A minibinder against Vibrio MshF, mutant by mutant

The starting design is a 91-residue minibinder that lays one of its strands alongside a strand of its target, the MSHA biogenesis protein MshF from Vibrio sp. HDW18. All structures and binding outcomes here are computed, with no experiment behind them.

Target sequence: MTAWRALSNDAEHTALELAGLRITEQANRYKQQWILQDRPPQLYLGQDWIAVQHGWLFPTQDQRVDCHALLALLNPQRQILAQMPSVTSVDFAQGYRCTYQYGVSAQLSVELRAGHFAVYLKL

Starting design: MRRYRSTRRDLKRLAEEILRDKGGNPADYRVIIFLYDNDDEDIPSILVLILITPDGEVFIFFIVDDDDDDDEFTEEEIEALEEFIEEVLRQ

Predicted structure:
């Protein structure tokens, strides 16, 4: 029995919980790839060169974080629910926060701060 | 010598300390920690913090531990956790 199921009472919350875990796992896999390739400044992913800071993906478009590319790279199955999320992005001096809003109250955030990566959910 | 260890006990205590420092009462929240480890030696473990508010809202924070020689949380990780807990308290 997993405590995971006990925390969510509907399918949308369960899907977001699993997506958060899968996104975190995928970020770990890219960091492992980065280590194995001798810590390059970019990784070739999805037919593009993607910038990396301390092993964590930092996709950009027009010198700003590209939160759509980030979600696509971290969750290749893309849609967690039937529709795309509303996306809010914030750039920091050494990182970003991408917030993906699903419906009225559910949010998934992916954050990089000075080389440290975190994922969090509000349900 | 080390950041906060990403074990159930250390993270729970840290989260409760931050809750208290930010004006919350930890006894009003359900604080759950578990470690997700898929047994693949090439993939670091994920430490999961779950906070359930008195109103039943669920907040989940995922922490990647990718440094085998250093179990302490960095200042930046602590700041992210503090922001997360501030958001929880805004309920």
């Amino acid at each position: 029995m997993t405590a995971w199921r006990a925390l969510s009472n509907d399918a949308e919350h369960t899907a977001l919980e699993l997506a958060g875990l899968r996104i975190t796992e995928q970020a770990n896999r890219y960091k492992q790839q980065w280590i194995l390739q001798d810590r390059p400044p970019q990784l070739y992913l999805g037919q593009d060169w993607i910038a990396v800071q301390h092993g964590w993906l930092f996709p950009t478009q027009d010198q700003r974080v590209d939160c759509h590319a980030l979600l696509a790279l971290l969750n290749p199955q893309r849609q967690i629910l039937a529709q795309m999320p509303s996306v809010t992005s914030v750039d920091f001096a050494q990182g970003y926060r991408c917030t993906y809003q699903y419906g009225v109250s559910a949010q998934l955030s992916v954050e990089l701060r000075a080389g440290h990566f975190a994922v969090y959910l509000k349900l | 010598m080390r950041r906060y260890r990403s074990t159930r006990r250390d993270l729970k205590r840290l989260a409760e300390e931050i809750l208290r420092d930010k004006g919350g009462n930890p006894a009003d929240y359900r604080v759950i920690i578990f470690l997700y480890d898929n047994d693949d030696e090439d993939i670091p473990s994920i430490l999961v913090l779950i906070l359930i508010t008195p109103d039943g809202e669920v907040f989940i924070f995922f922490i990647v531990d990718d440094d085998d020689d250093d179990d302490e949380f960095t200042e930046e990780e602590i700041e992210a956790l503090e922001e997360f807990i501030e958001e929880v308290l805004r309920q």

Binder V58, I60 and F62 make backbone hydrogen bonds with target L123, L121 and V119, joining the two sheets. On one side, binder Y36, I43, P44, I46 and F62 meet a target helix along the stretch from E17 to R29. On the other, the binder's second helix lies near target R113, H116 and Y120.

We begin with F to I at binder position 61, and predicted binding is greatly improved. The phenylalanine, in the pairing strand, rested on target A118 and Y120; isoleucine keeps only Y120. Losing a contact does not explain the gain, but a smaller, beta-branched residue may suit the strand better. This becomes the best design so far.

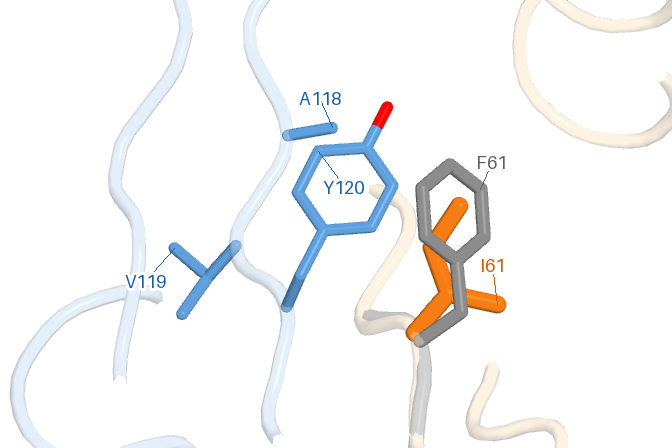
F to I at position 61 beside target A118, V119 and Y120, with the old side chain gray, the new one orange and target residues blue. Throughout, dashed lines are the polar contacts of just the one model drawn; the text follows the consensus of the predictions, so the two can differ.

Combining F to M at position 62 with V to W at position 64 is expected to hurt badly. F62 sat between the target's helix and strand, against G20, L21, T24, V119 and L121. The binder now adopts a different pose, with M62 pairing with target F117 instead of V119, and position 64 leaving N28 and W56 for K31 and I35. Either mutation could drive the slip, and neither is kept.

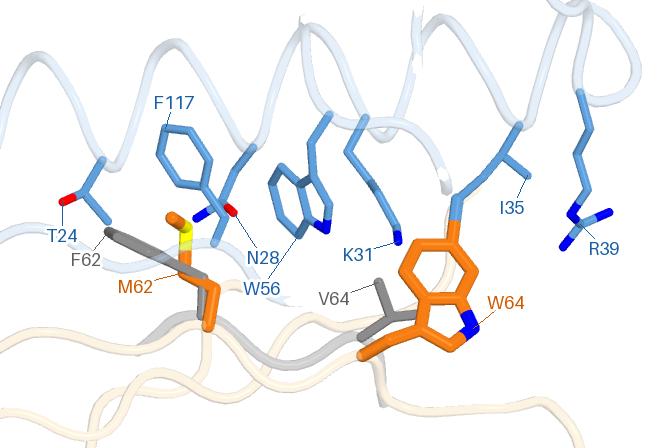
F to M at position 62 and V to W at position 64 near target T24, K31, W56 and F117, with the old binder laid onto the new pose.

With I to F at position 43, predicted binding is reduced. This loop isoleucine lies against target N28, R29 and Q32, and the ring keeps only the last two. A flat side chain probably fits this patch of helix less well, so isoleucine stays.

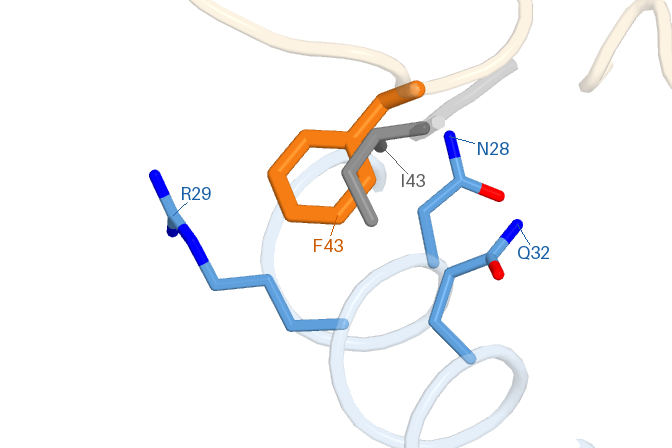
I to F at position 43 beside target N28, R29 and Q32.

The next mutant has Y to F at position 36 and N to K at position 38, and it is expected to hurt. Strand position 36 still touches target L21, and the loop lysine forms a salt bridge with E25, which asparagine only grazed. Binder I43, however, loses target Q32. A new charge pair is no guarantee of a gain, and both mutations are dropped.

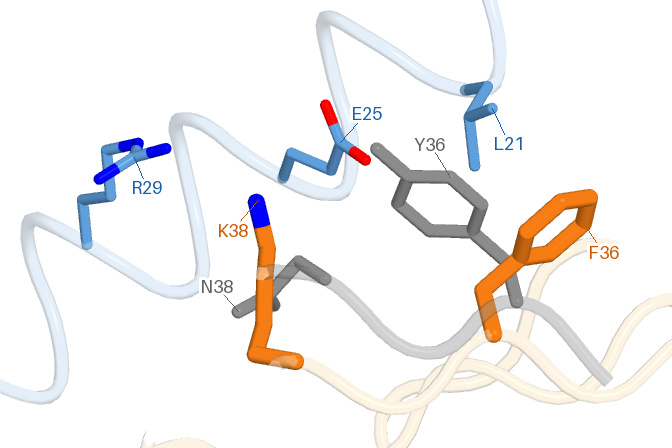
Y to F at position 36 and N to K at position 38 near target L21, E25 and R29.

Predicted binding is sharply reduced by E to Y at position 57, V to L at position 58 and I to F at position 61 together. These strand residues lay by target Y120, K122 and L123, but the mutant cannot be placed reliably, so it has no contacts to interpret. Undoing the first mutation probably contributes. We keep none of them.

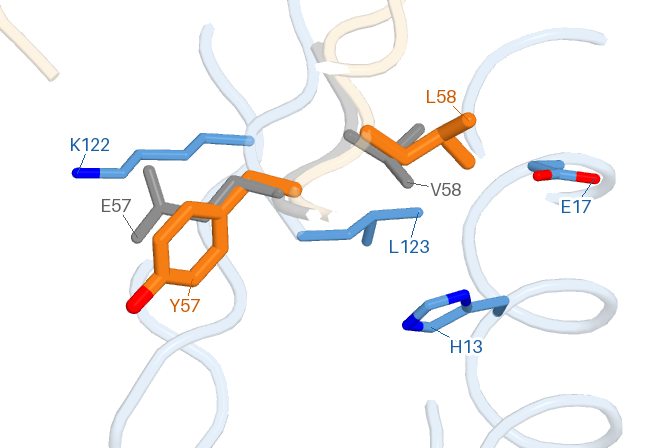
V to L at position 58 and E to Y at position 57 near target E17, K122 and L123, with the mutant laid onto the earlier pose.

I to V at position 46 is expected to hurt. From the binder's second strand, isoleucine covers target L21, T24 and E25. Valine, one carbon shorter, no longer reaches E25, which suggests that the extra length matters. Isoleucine is retained.

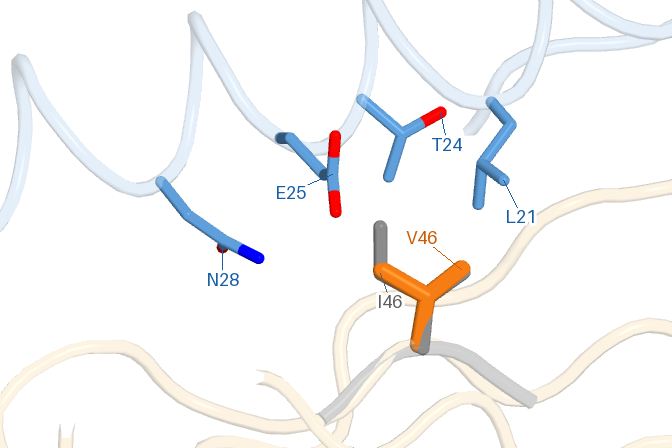
I to V at position 46 against target L21, T24, E25 and N28.

When P to R at position 44 accompanies I to V at position 46, predicted binding is again reduced relative to the best design so far. The loop arginine keeps the backbone hydrogen bond to target N28 but loses proline's packing against N28 and Q32. Valine again misses E25 and was costly alone, so arginine's share is unclear. The pair is discarded.

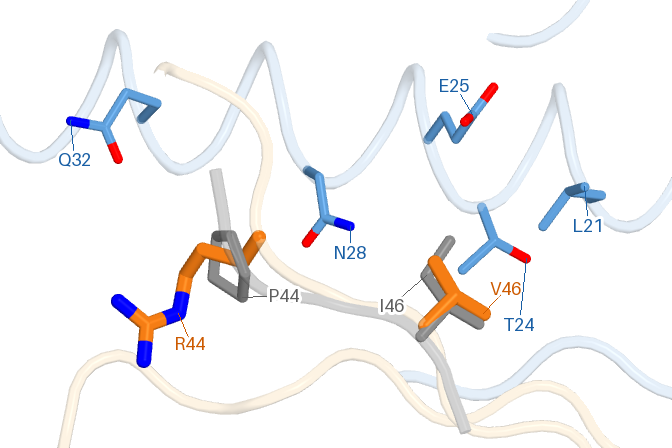
I to V at position 46 and P to R at position 44 near target T24, E25, N28 and Q32.

Trying I to A at position 43 leaves predicted binding reduced. Alanine makes no lasting contact where isoleucine touched target N28, R29 and Q32. Binder P44 also loses its hydrogen bond to N28, and binder E77 its contact with H116. Given the phenylalanine result, this site seems to need both bulk and the right shape, and I43 stays.

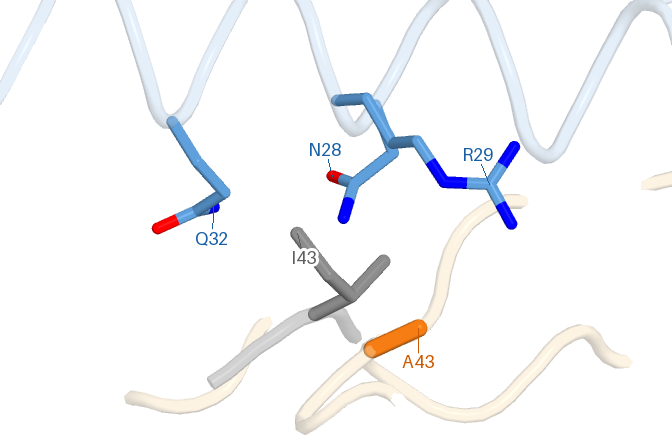
I to A at position 43 beside target N28, R29 and Q32.

After E to L at position 76, predicted binding is essentially unchanged. Leucine, in the binder's second helix, keeps glutamate's contact with target H116 and adds A114. The charge seems dispensable here, but the swap offers no clear gain and is not adopted.

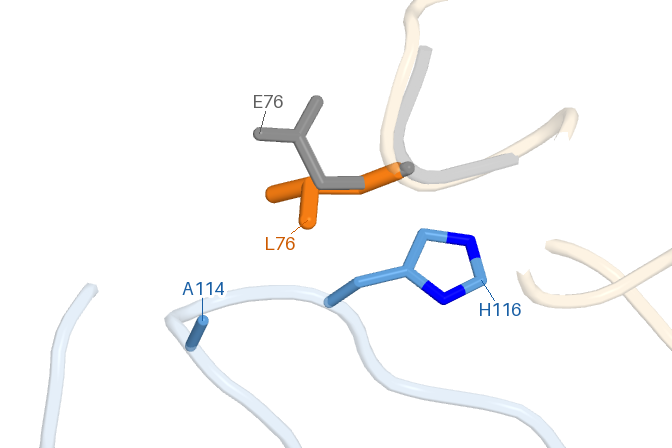
E to L at position 76 beside target A114 and H116.

A to Q at position 80 also leaves predicted binding about the same. Alanine, in that same helix, only brushed target H116 and Y120. Glutamine hydrogen-bonds to the H116 backbone, while binder E77 loses its contact with that residue. The effects may cancel, and we stay with alanine.

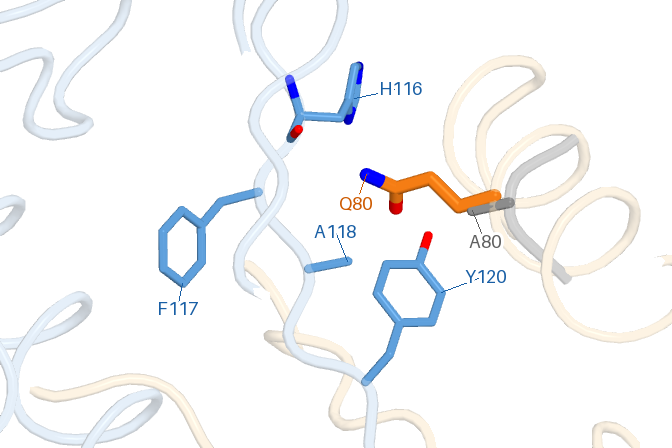
A to Q at position 80 near target H116, A118 and Y120.

I to P at position 60 is expected to hurt severely. Isoleucine lay against target E17 and L121 and paired with the L121 backbone; the mutant has no dependable pose. Proline lacks an amide hydrogen and distorts strands, so it probably breaks the pairing. It is rejected.

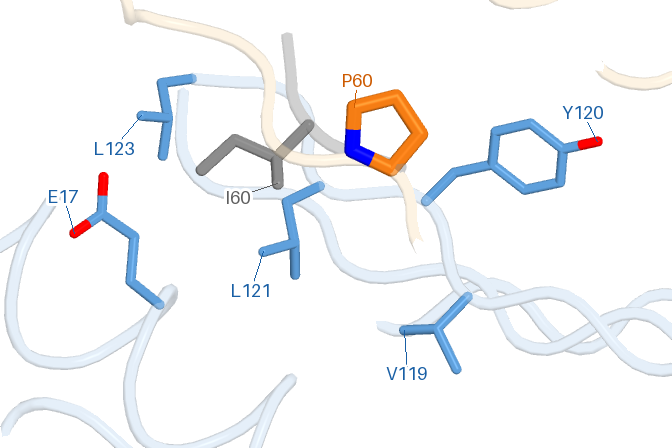
I to P at position 60 near target E17, L121 and L123.

A mutant with V to K at position 58, I to L at position 63 and V to N at position 64 is expected to help. Lysine preserves the pairing and packing with target L123 and adds a salt bridge to E17. Asparagine trades valine's packing on N28 and W56 for a hydrogen bond to N28, though binder P44 loses its own bond there. Position 63 makes no lasting contact either way. Polar partners at both ends of the strand plausibly account for the gain, but no mutation is isolated. All three enter the best design so far.

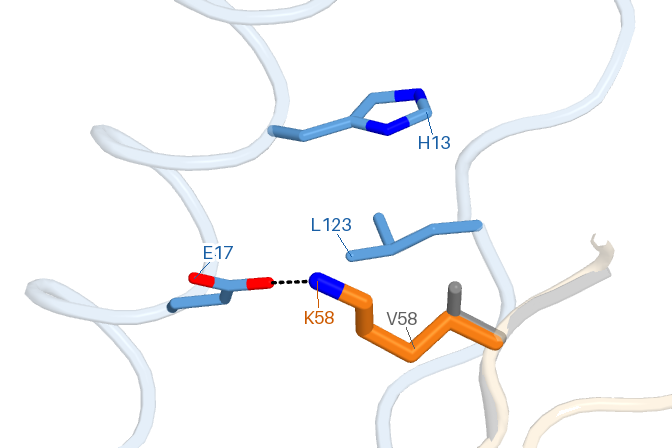
V to K at position 58 near target H13, E17 and L123.

With I to K at position 60, F to I at position 62 and I to V at position 85, predicted binding is strongly reduced. K60 keeps its predecessor's contacts and adds a salt bridge to target E17, while I62 no longer reaches L121. Position 85 stays off the interface. Binder D40 also loses its salt bridge to R29, and binder I43 its contact with N28. An underfilled site with a charge beside it could explain the result, and the mutant is set aside.

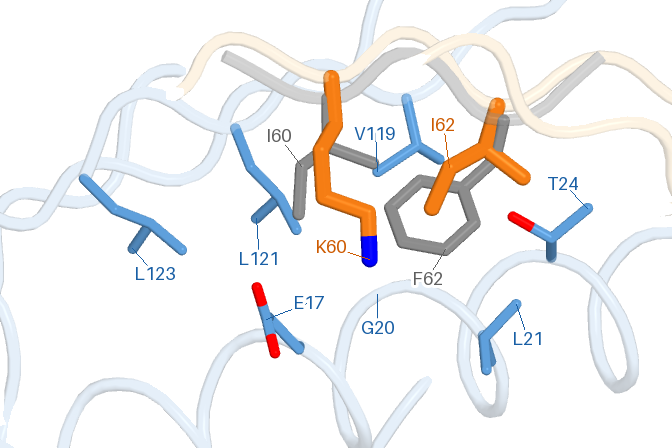
F to I at position 62 and I to K at position 60 near target E17, L21, V119 and L121.

Next come K to L at position 58, F to M at position 59 and F to N at position 62, together expected to hurt a great deal. The strand slips by two residues: position 58 pairs with target L121 instead of L123, position 59 moves from K122 to Y120, and position 62 pairs with F117 instead of V119. The lysine's salt bridge is gone too. The echo of the M62 mutant suggests that F62 helps hold the register. None of these is carried forward.

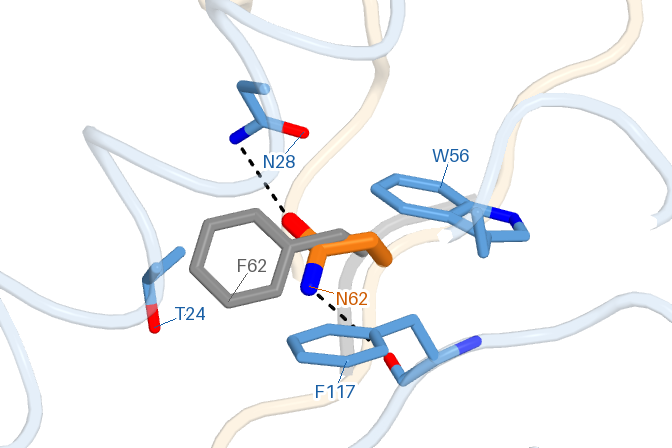
F to N at position 62 near target T24, N28, W56 and F117, with the old binder laid onto the new pose.

For I to V at position 61, predicted binding is roughly unchanged. Valine still touches target Y120. Elsewhere, binder T74 and E77 gain hydrogen bonds to H116, while binder E76 loses H116 and I43 loses N28. Either beta-branched residue appears adequate, and isoleucine remains.

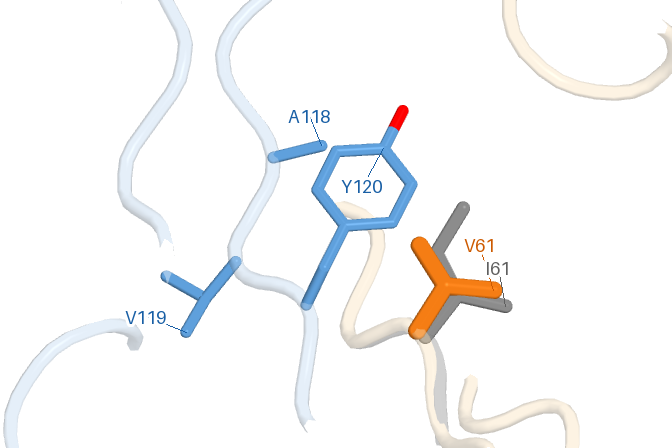
I to V at position 61 beside target A118, V119 and Y120.

Predicted binding is heavily reduced by E to I at position 57 with F to V at position 62, and no trustworthy pose emerges. E57 hardly touched target L123, whereas F62 filled the space between helix and strand. The lost ring is the likelier cause, although the other mutant altering position 57 also lost its pose. Both mutations are dropped.

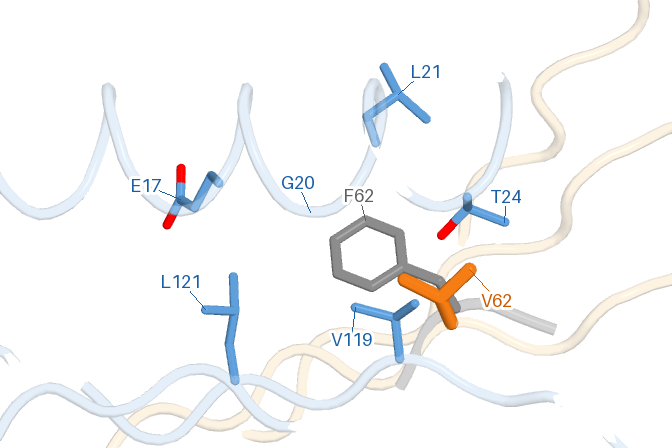
F to V at position 62 near target G20, L21, T24, V119 and L121, with the mutant laid onto the earlier pose.

With E to P at position 41 and A to M at position 80, predicted binding is improved. Methionine reaches target E111 and R113, beyond alanine's range, and may lie along their aliphatic stems. Binder I61 gains contact with A118, and binder T74 touches and hydrogen-bonds to H116. Position 41 has no lasting target contact, but proline could stiffen its loop, so the credit cannot be divided. Both are kept.

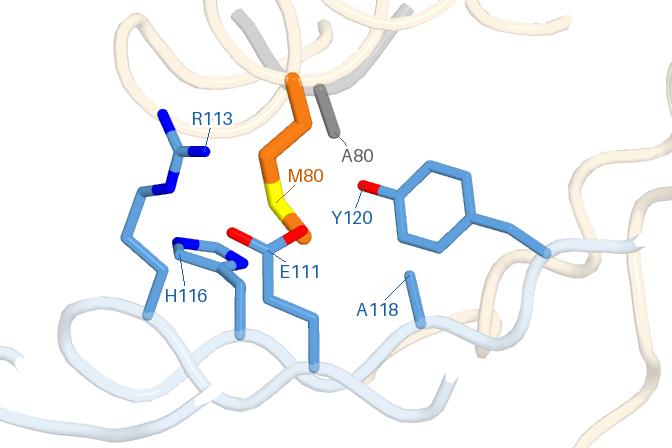
A to M at position 80 near target E111, R113, H116 and Y120.

That mutant is the best of the run, with a confidently modelled interface and predicted binding greatly improved over the start. It carries I61, K58, L63, N64, P41 and M80.

Final design: MRRYRSTRRDLKRLAEEILRDKGGNPADYRVIIFLYDNDDPDIPSILVLILITPDGEKFIIFLNDDDDDDDEFTEEEIEMLEEFIEEVLRQ

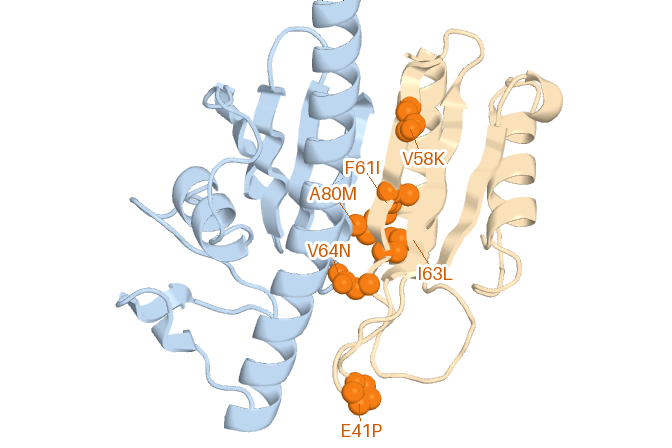
The final complex, with the target pale blue, the binder pale orange and side chains that differ from the start as orange spheres.

For this target, the predictions favor an unbroken strand pairing binder positions 58, 60 and 62 with target L123, L121 and V119. They favor isoleucine at 60, a beta-branched residue over phenylalanine at 61, and phenylalanine at 62; every mutant replacing F62 is expected to hurt badly, though each carried other mutations. Against the target helix they favor isoleucine at both 43 and 46.

At the margins, they favor lysine at 58 facing target E17, asparagine at 64 by N28, and methionine at 80 over E111 and R113, each supported only in combination. They argue against proline at 60, shrinking 43 or 46, a ring at 43, and accepting poorer packing in exchange for a salt bridge.